# Refining a nanobody against a Pseudoxanthomas helix-turn-helix protein

A glutamine sits near the end of a helix, with an aspartate close by on either side. Its amide can both donate and accept hydrogen bonds, and its short carbon stem offers a surface for packing. It belongs to our target, a helix-turn-helix protein from Pseudoxanthomas, of which the sequence here may be a single domain.

Target sequence: MKATMAIRIRRARVGASLTQTQLADQLDVHRSAVPQWEREPGGTHPSVGHLSQIAVATKVAFEWLATGRGAEHAPAQPAHDARVYAANELEAGCLDALRRVPARKQTVICKLLDELTRKR

Starting nanobody: QVQLQESGGGLVQPGGSLRLSCAASGLTSSVSRMGWFRQAPGKEREFVAMIKLLTGNTDYADSVKGRFTISRDNGKNTVYLQMDSLKPEDTAVYYCAARGYGSYTEGPRTGFDSWGQGTQVTVSS

Predicted starting complex, target first:
């Protein structure tokens, strides 16, 4: 039996260690909205905008939350602030050049950069 | 309880920029939103901007949209207000504010119960 949206919402919230009240507060909804979204049968569905916010707050993939398809968790995103920090023009130029390299070859280049960092 | 310390205020020319910082300490795990309010002499305190700490969603007063940006430094419990294209009308004491969890709210700009001491921003030639 496929899990319903209500079950997926509850699973996402509990997995993020959030109470229904805490989730409602983050979404600017009445505290009763989240229990209604999690109710089976006879509950209500969140708007698409609220579903998107639930996915962000609980760190699950939007497609999984909305449809049940795909992986429950999105692939981890790197900490962009730490790695897109162009501490200087050289680092910014290297990052821009890497972005122009075909995706399959980027792995090879990153391995070379890793070798260079070992010398530090 | 949450303690809030503002910094970054000062004197700047019209069109200039300032960045305000607010460091939160104490019971910070209970904070759901942080924001900025301002008060010019003889006027009531008004909302400027806020950020929801779990989702990152922001809200801005119409008078500052497109010029001010609120952001958060993850892991330090510090919130920033980047103020660009400053005008003389932006002159005010800017207060950092925090709102906890604990109950639902009727609106996004209400329920702030922890406040800093304020930092003066003056925009003049």
């Amino acid at each position: 039996m496929k899990a319903t949206m209500a079950i997926r919402i509850r699973r996402a919230r509990v997995g993020a260690s959030l109470t229904q009240t805490q989730l409602a507060d983050q979404l600017d909804v009445h505290r009763s909205a989240v229990p209604q979204w999690e109710r089976e049968p006879g509950g209500t569905h969140p708007s698409v905008g609220h579903l998107s916010q639930i996915a962000v707050a609980t760190k699950v993939a939007f497609e999984w939350l909305a449809t049940g398809r795909g992986a429950e968790h999105a692939p981890a995103q790197p900490a962009h602030d730490a790695r897109v920090y162009a501490a200087n023009e050289l680092e910014a130029g290297c990052l821009d050049a890497l972005r122009r390299v075909p995706a399959r070859k980027q792995t090879v280049i990153c391995k070379l950069l890793d070798e260079l960092t070992r010398k530090r | 309880q949450v303690q809030l310390q503002e910094s970054g205020g000062g004197l700047v020319q019209p069109g200039g920029s300032l960045r305000l910082s607010c460091a939160a300490s104490g019971l910070t795990s209970s904070v759901s939103r942080m924001g900025w309010f301002r008060q010019a002499p003889g006027k009531e305190r008004e909302f400027v901007a806020m950020i929801k700490l779990l989702t990152g969603n922001t809200d801005y007063a119409d008078s500052v949209k497109g010029r001010f940006t609120i952001s958060r430094d993850n892991g330090k419990n510090t919130v920033y207000l980047q103020m660009d294209s400053l005008k003389p009308e932006d002159t005010a004491v800017y207060y950092c504010a925090a709102r906890g969890y604990g109950s639902y709210t009727e609106g996004p700009r209400t329920g702030f119960d922890s406040w800093g001491q304020g930092t003066q921003v003056t925009v003049s030639s």

The structures and the effects on binding all come from a prediction model, so take them as plausible estimates that no experiment has measured. Each design is compared with the parent sequence, meaning the best one found up to that point. Residues are numbered sequentially along each chain, without an antibody numbering scheme.

Design 1. The first replacement is arginine 33 to lysine, in CDR1. The starting nanobody has no reliable placement on the target, so Arg33 has no contacts to inspect. The change is predicted to be neutral and is not kept. Lysine preserves the positive charge, and the placement remains uncertain.

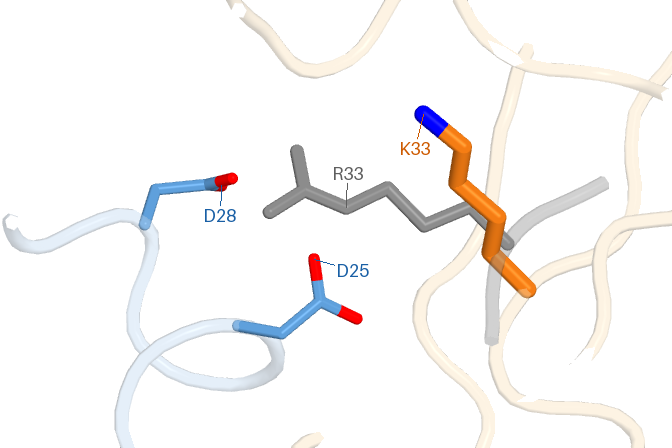
Arginine 33 to lysine, with the old side chain in gray, the new one in orange and target residues Asp25 and Asp28 in blue. Only one of the repeated predictions is pictured each time, with dashes for its possible hydrogen bonds; the text goes by what most predictions agree on, which may be fewer bonds.

Design 2. In CDR3, serine 103 to glycine removes a small hydroxyl side chain that has no assigned partner. The prediction is neutral, and serine stays. Glycine allows a loop more freedom, but no definite binding mode emerges.

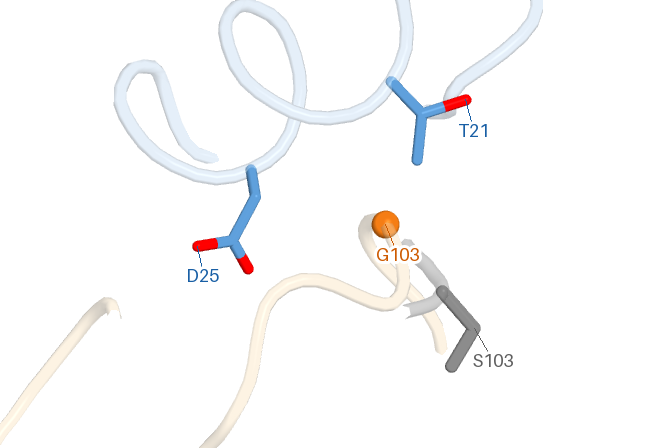
Serine 103 to glycine, with target residues Thr21 and Asp25.

Design 3. Tyrosine 101 to phenylalanine takes the hydroxyl off a CDR3 ring whose contacts are undefined. No appreciable effect is predicted, so the parent sequence stands. With the complex still unresolved, this says little about what the hydroxyl could do in a formed interface.

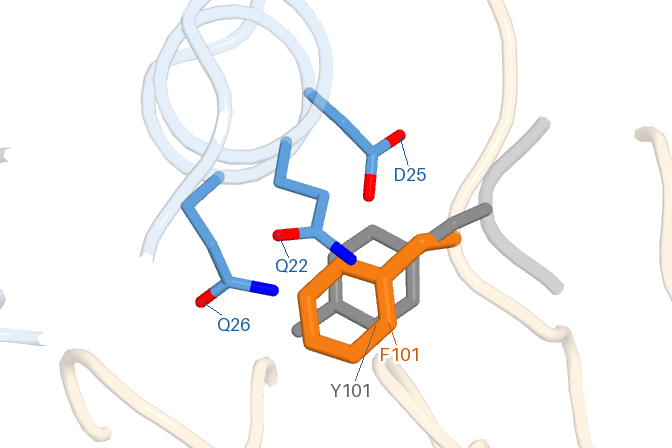
Tyrosine 101 to phenylalanine, with target residues Gln22, Asp25 and Gln26.

Design 4. Serine 32 to isoleucine puts a branched hydrophobic group in place of a small polar CDR1 residue, again one without known partners. The replacement is predicted to be deleterious and is dropped. The position may have little room for bulk, although neither model is dependable enough to show a clash.

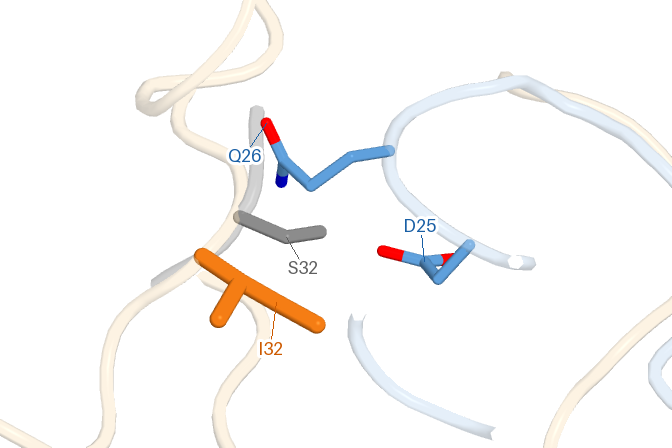
Serine 32 to isoleucine, with target residues Asp25 and Gln26.

Design 5. Tyrosine 104 to asparagine exchanges a CDR3 ring, which has no established contact, for a short amide. This comes out neutral in the prediction, and tyrosine is retained. The nanobody still lacks a settled position, so there are no contacts to interpret.

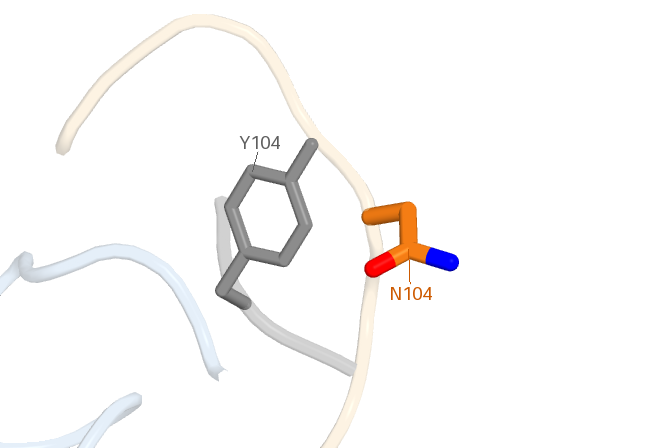
Tyrosine 104 to asparagine, with the old binder laid onto the new pose and no target residue near enough to draw.

Design 6. Serine 32 to glycine removes this CDR1 side chain, whose partners remain unknown. Predicted binding is essentially unchanged, and serine stays. The placement is still uncertain, but together with the isoleucine result, this suggests that the position tolerates losing volume better than gaining it.

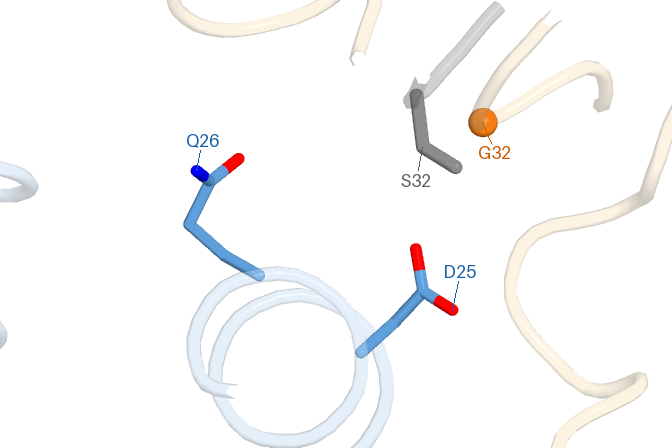
Serine 32 to glycine, with target residues Asp25 and Gln26.

Design 7. In CDR2, leucine 53 to threonine swaps a hydrophobic side chain with no assignable contacts for a smaller, polar one. The replacement is predicted to be beneficial, and this design becomes the parent sequence. The nanobody now has a defined placement, in which Thr53 just grazes the target's Gln26. Threonine may suit that polar neighbor better than leucine does, though so light a contact hardly explains the gain.

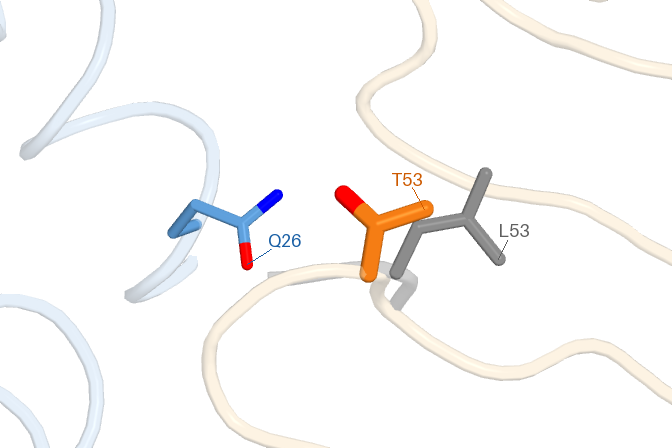
Leucine 53 to threonine, with target residue Gln26.

Design 8. Next comes lysine 52 to threonine, also in CDR2. Lys52 lies against the target's Gln26, hydrogen bonds to its backbone and forms a salt bridge with the target's Asp28. The predicted effect is neutral, and lysine is kept. Thr52 only brushes Gln26, but the binder's Thr53 gains a hydrogen bond to that glutamine, while its Thr55 bonds to the Gln26 backbone and rests against the target's Gln53. These gains plausibly offset the lost lysine contacts.

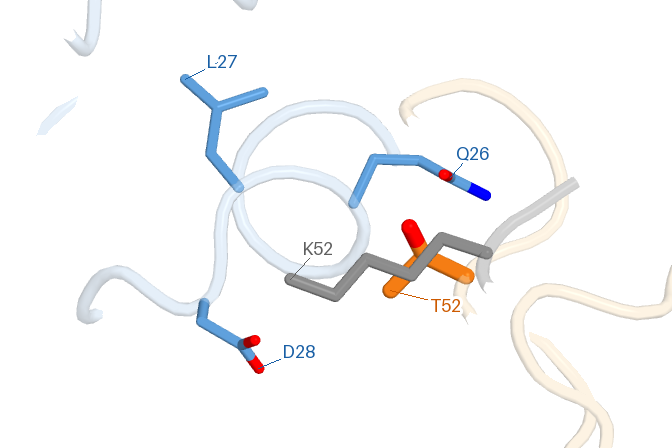
Lysine 52 to threonine, with target residues Gln26, Leu27 and Asp28.

Design 9. Lysine 52 to phenylalanine puts an uncharged ring where the lysine engages the target's Gln26 and Asp28. The prediction is beneficial, and Phe52 is carried forward. The ring packs against both target residues, and the binder's Thr53 and Tyr101 each gain a hydrogen bond to Gln26. A broad, rigid surface seems to be worth more here than the salt bridge, perhaps because it also positions the neighboring side chains.

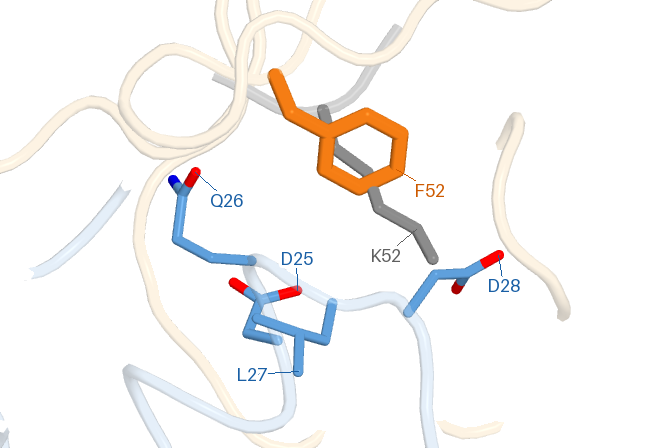
Lysine 52 to phenylalanine, with target residues Asp25, Gln26, Leu27 and Asp28.

Design 10. Glycine 102 to threonine adds a side chain where CDR3 skims the target's Thr21 and Asp25. Predicted to be beneficial, it joins the parent sequence. Thr102 touches the same two residues just as lightly. Elsewhere, the binder's Ser32 gains a hydrogen bond to the target's Gln26, and Tyr101 loses its own. The contacts offer no clear explanation, but threonine may help by restricting the loop's motion.

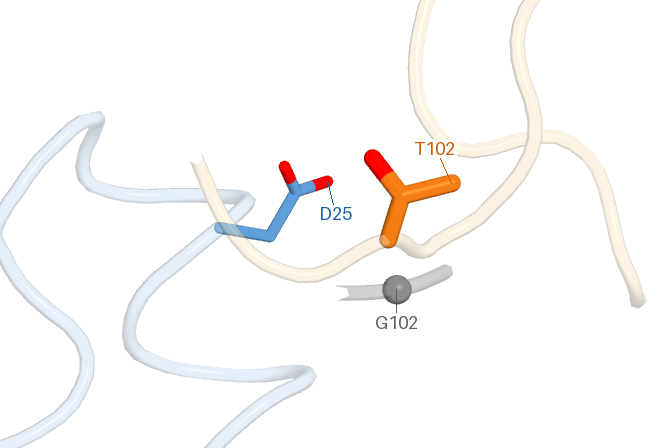
Glycine 102 to threonine, with target residue Asp25.

Design 11. Tyrosine 101 to leucine replaces a ring that lies across Gln22, Asp25 and Gln26 on the target helix. This is predicted to be strongly deleterious, so tyrosine stays. Leu101 packs only against Gln22, and the binder's Ser32 and the backbone of its Thr55 lose hydrogen bonds to Gln26. A new contact between the binder's Tyr104 and the target's Arg31 does not compensate. A flat ring probably covers this helix face as leucine cannot, which also fits the neutral result for phenylalanine, although that came from an uncertain complex.

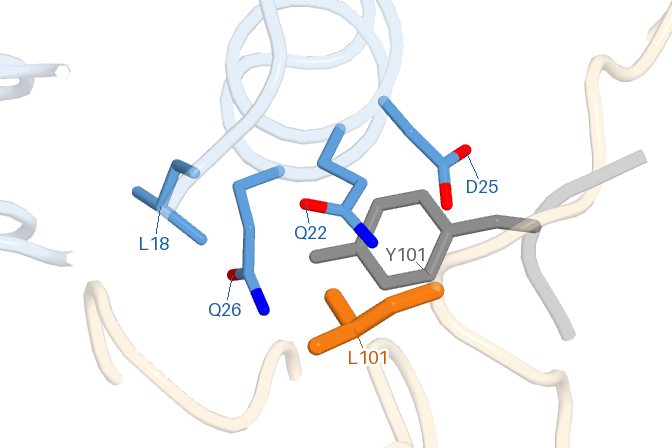
Tyrosine 101 to leucine, with target residues Leu18, Gln22, Asp25 and Gln26.

Design 12. Farther along CDR3, proline 108 to lysine alters a residue in marginal contact with the target's Asp28. A beneficial effect is predicted, and the lysine is adopted. The nanobody shifts, and Lys108 packs against Asp28. The binder's Tyr101 regains its hydrogen bond to the target's Gln26, while Ser32 loses one. Longer reach and a positive charge near an acidic residue may both help, although no salt bridge is modelled for Lys108. Removing proline's backbone constraint could also contribute.

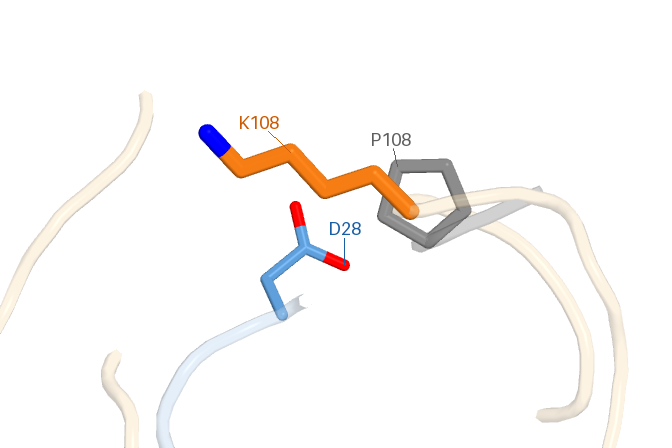
Proline 108 to lysine, with target residue Asp28.

Design 13. Three replacements arrive together: phenylalanine 52 to arginine, glycine 100 to serine and tyrosine 104 to glycine. Phe52 rests against the target's Gln26 and Asp28, whereas Gly100 and Tyr104 make no consistent contact. The combination is strongly deleterious in the prediction and is discarded. In a shifted pose, Arg52 keeps similar packing, forms salt bridges with the target's Asp25 and Asp28, and bonds to the Asp25 backbone. Ser100 and Gly104 find no lasting partner, while the binder's Thr55 and Asn57 gain hydrogen bonds. However, the binder's Ser32 loses its bond to Asp25, and its Arg33 loses both a bond to the Asp25 backbone and a salt bridge with Asp28. The new arginine may be displacing Arg33 from its partners, but the three replacements cannot be judged separately.

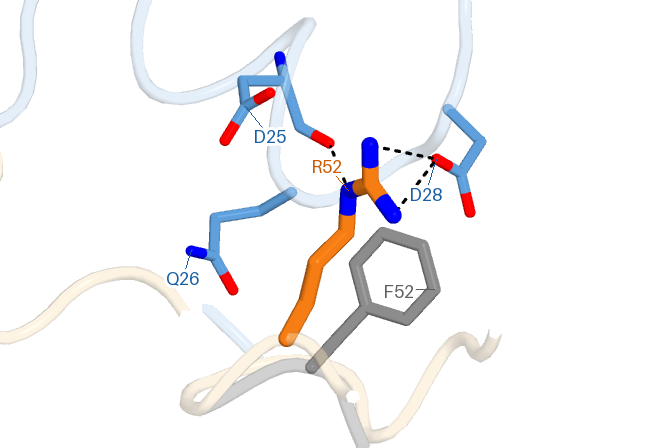
Phenylalanine 52 to arginine, with target residues Asp25, Gln26 and Asp28.

Design 14. This design combines glycine 100 to serine, threonine 102 to serine and tyrosine 104 to tryptophan. None of these CDR3 residues consistently touches the target in the parent sequence. Together the replacements are predicted to be beneficial, and all three are kept. The pose shifts, with Trp104 lying against the target's Arg31, Ser100 grazing the target's Asp25 and Ser102 making no lasting contact. A large aromatic ring is a good partner for arginine's flat, charged end, which offers one explanation, but no design isolates the tryptophan's contribution.

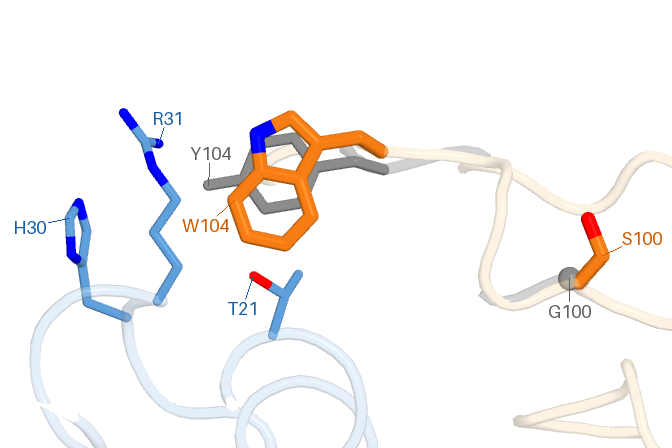
Tyrosine 104 to tryptophan and glycine 100 to serine, with target residues Thr21, His30 and Arg31.

Design 15. Phenylalanine 52 to threonine puts a small polar residue in place of the ring that meets the target's Gln26 and Asp28. The predicted effect is deleterious, and phenylalanine remains. Thr52 scarcely reaches Gln26. The binder's Thr55 gains a bond to the Gln26 backbone and packing against the target's Gln53, and its Asn57 bonds to Gln53, but these apparently do not make up for the ring. This agrees with the earlier designs, in which threonine only matches lysine and phenylalanine surpasses it.

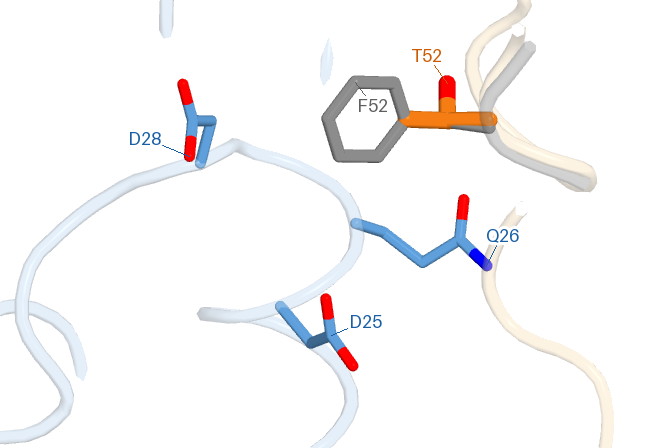
Phenylalanine 52 to threonine, with target residues Asp25, Gln26 and Asp28.

Design 16. Arginine 33 to methionine keeps a long side chain in CDR1 and removes its charge. Arg33 forms salt bridges with the target's Asp25 and Asp28 and hydrogen bonds to the Asp25 backbone. The replacement is predicted to be strongly deleterious and is rejected. Met33 has no persistent contact. New contacts appear in CDR3, where Trp104, Glu106 and the Gly107 backbone meet the target's Ala24, His30 and Asp28, respectively. The penalty most likely reflects the loss of charge pairing with both aspartates. Lysine's neutral result fits that reading, though it comes from a complex with no defined pose.

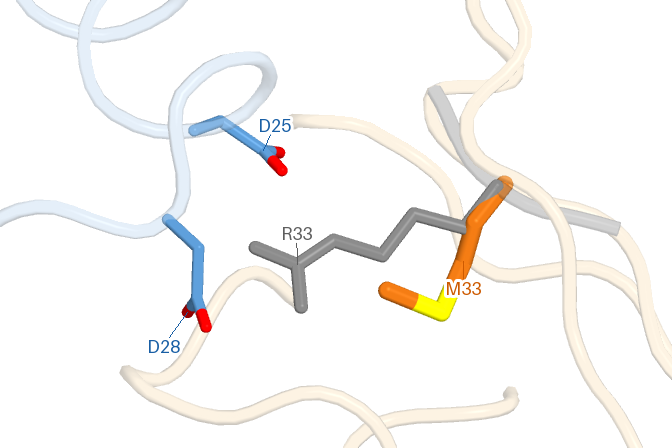
Arginine 33 to methionine, with target residues Asp25 and Asp28.

Design 14 is the best overall. It is predicted to bind far better than the starting nanobody, and its interface is modelled with confidence. It differs from the start by Phe52, Thr53, Ser100, Ser102, Trp104 and Lys108.

Final sequence: QVQLQESGGGLVQPGGSLRLSCAASGLTSSVSRMGWFRQAPGKEREFVAMIFTLTGNTDYADSVKGRFTISRDNGKNTVYLQMDSLKPEDTAVYYCAARSYSSWTEGKRTGFDSWGQGTQVTVSS

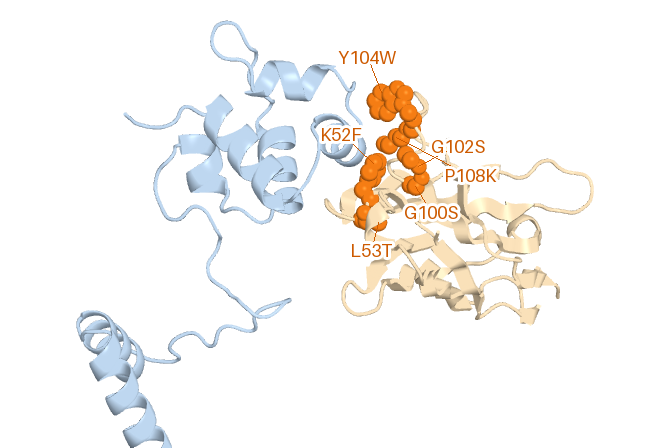
The whole final complex, with the target in pale blue, the binder in pale orange and the side chains that differ from the start as orange spheres.

The predictions favor a binder that surrounds the target's Gln26 with packing surfaces and hydrogen bonds. Aromatic rings suit binder positions 52 and 101, and a small polar threonine suits position 53. The backbones of the binder's Ser32, Leu54 and Thr55 also bond to this glutamine, while Leu54 adds hydrophobic contact with the target's Leu18 and Ala57.

The target's Asp25 and Asp28 favor well-placed positive charge. The binder's Arg33 bridges both, its Arg99 pairs with Asp25, and its Lys108 lies against Asp28. A small serine at binder position 32 adds a hydrogen bond to Asp25. Tryptophan at 104 extends the interface to the target's Arg31, although it is supported only as part of a combination.

The predictions argue against removing the charge at binder position 33, trading the ring at 52 for threonine or the ring at 101 for leucine and, more tentatively, adding bulk at 32. They also suggest caution with an arginine at 52, where new salt bridges may come at the expense of those the binder already has.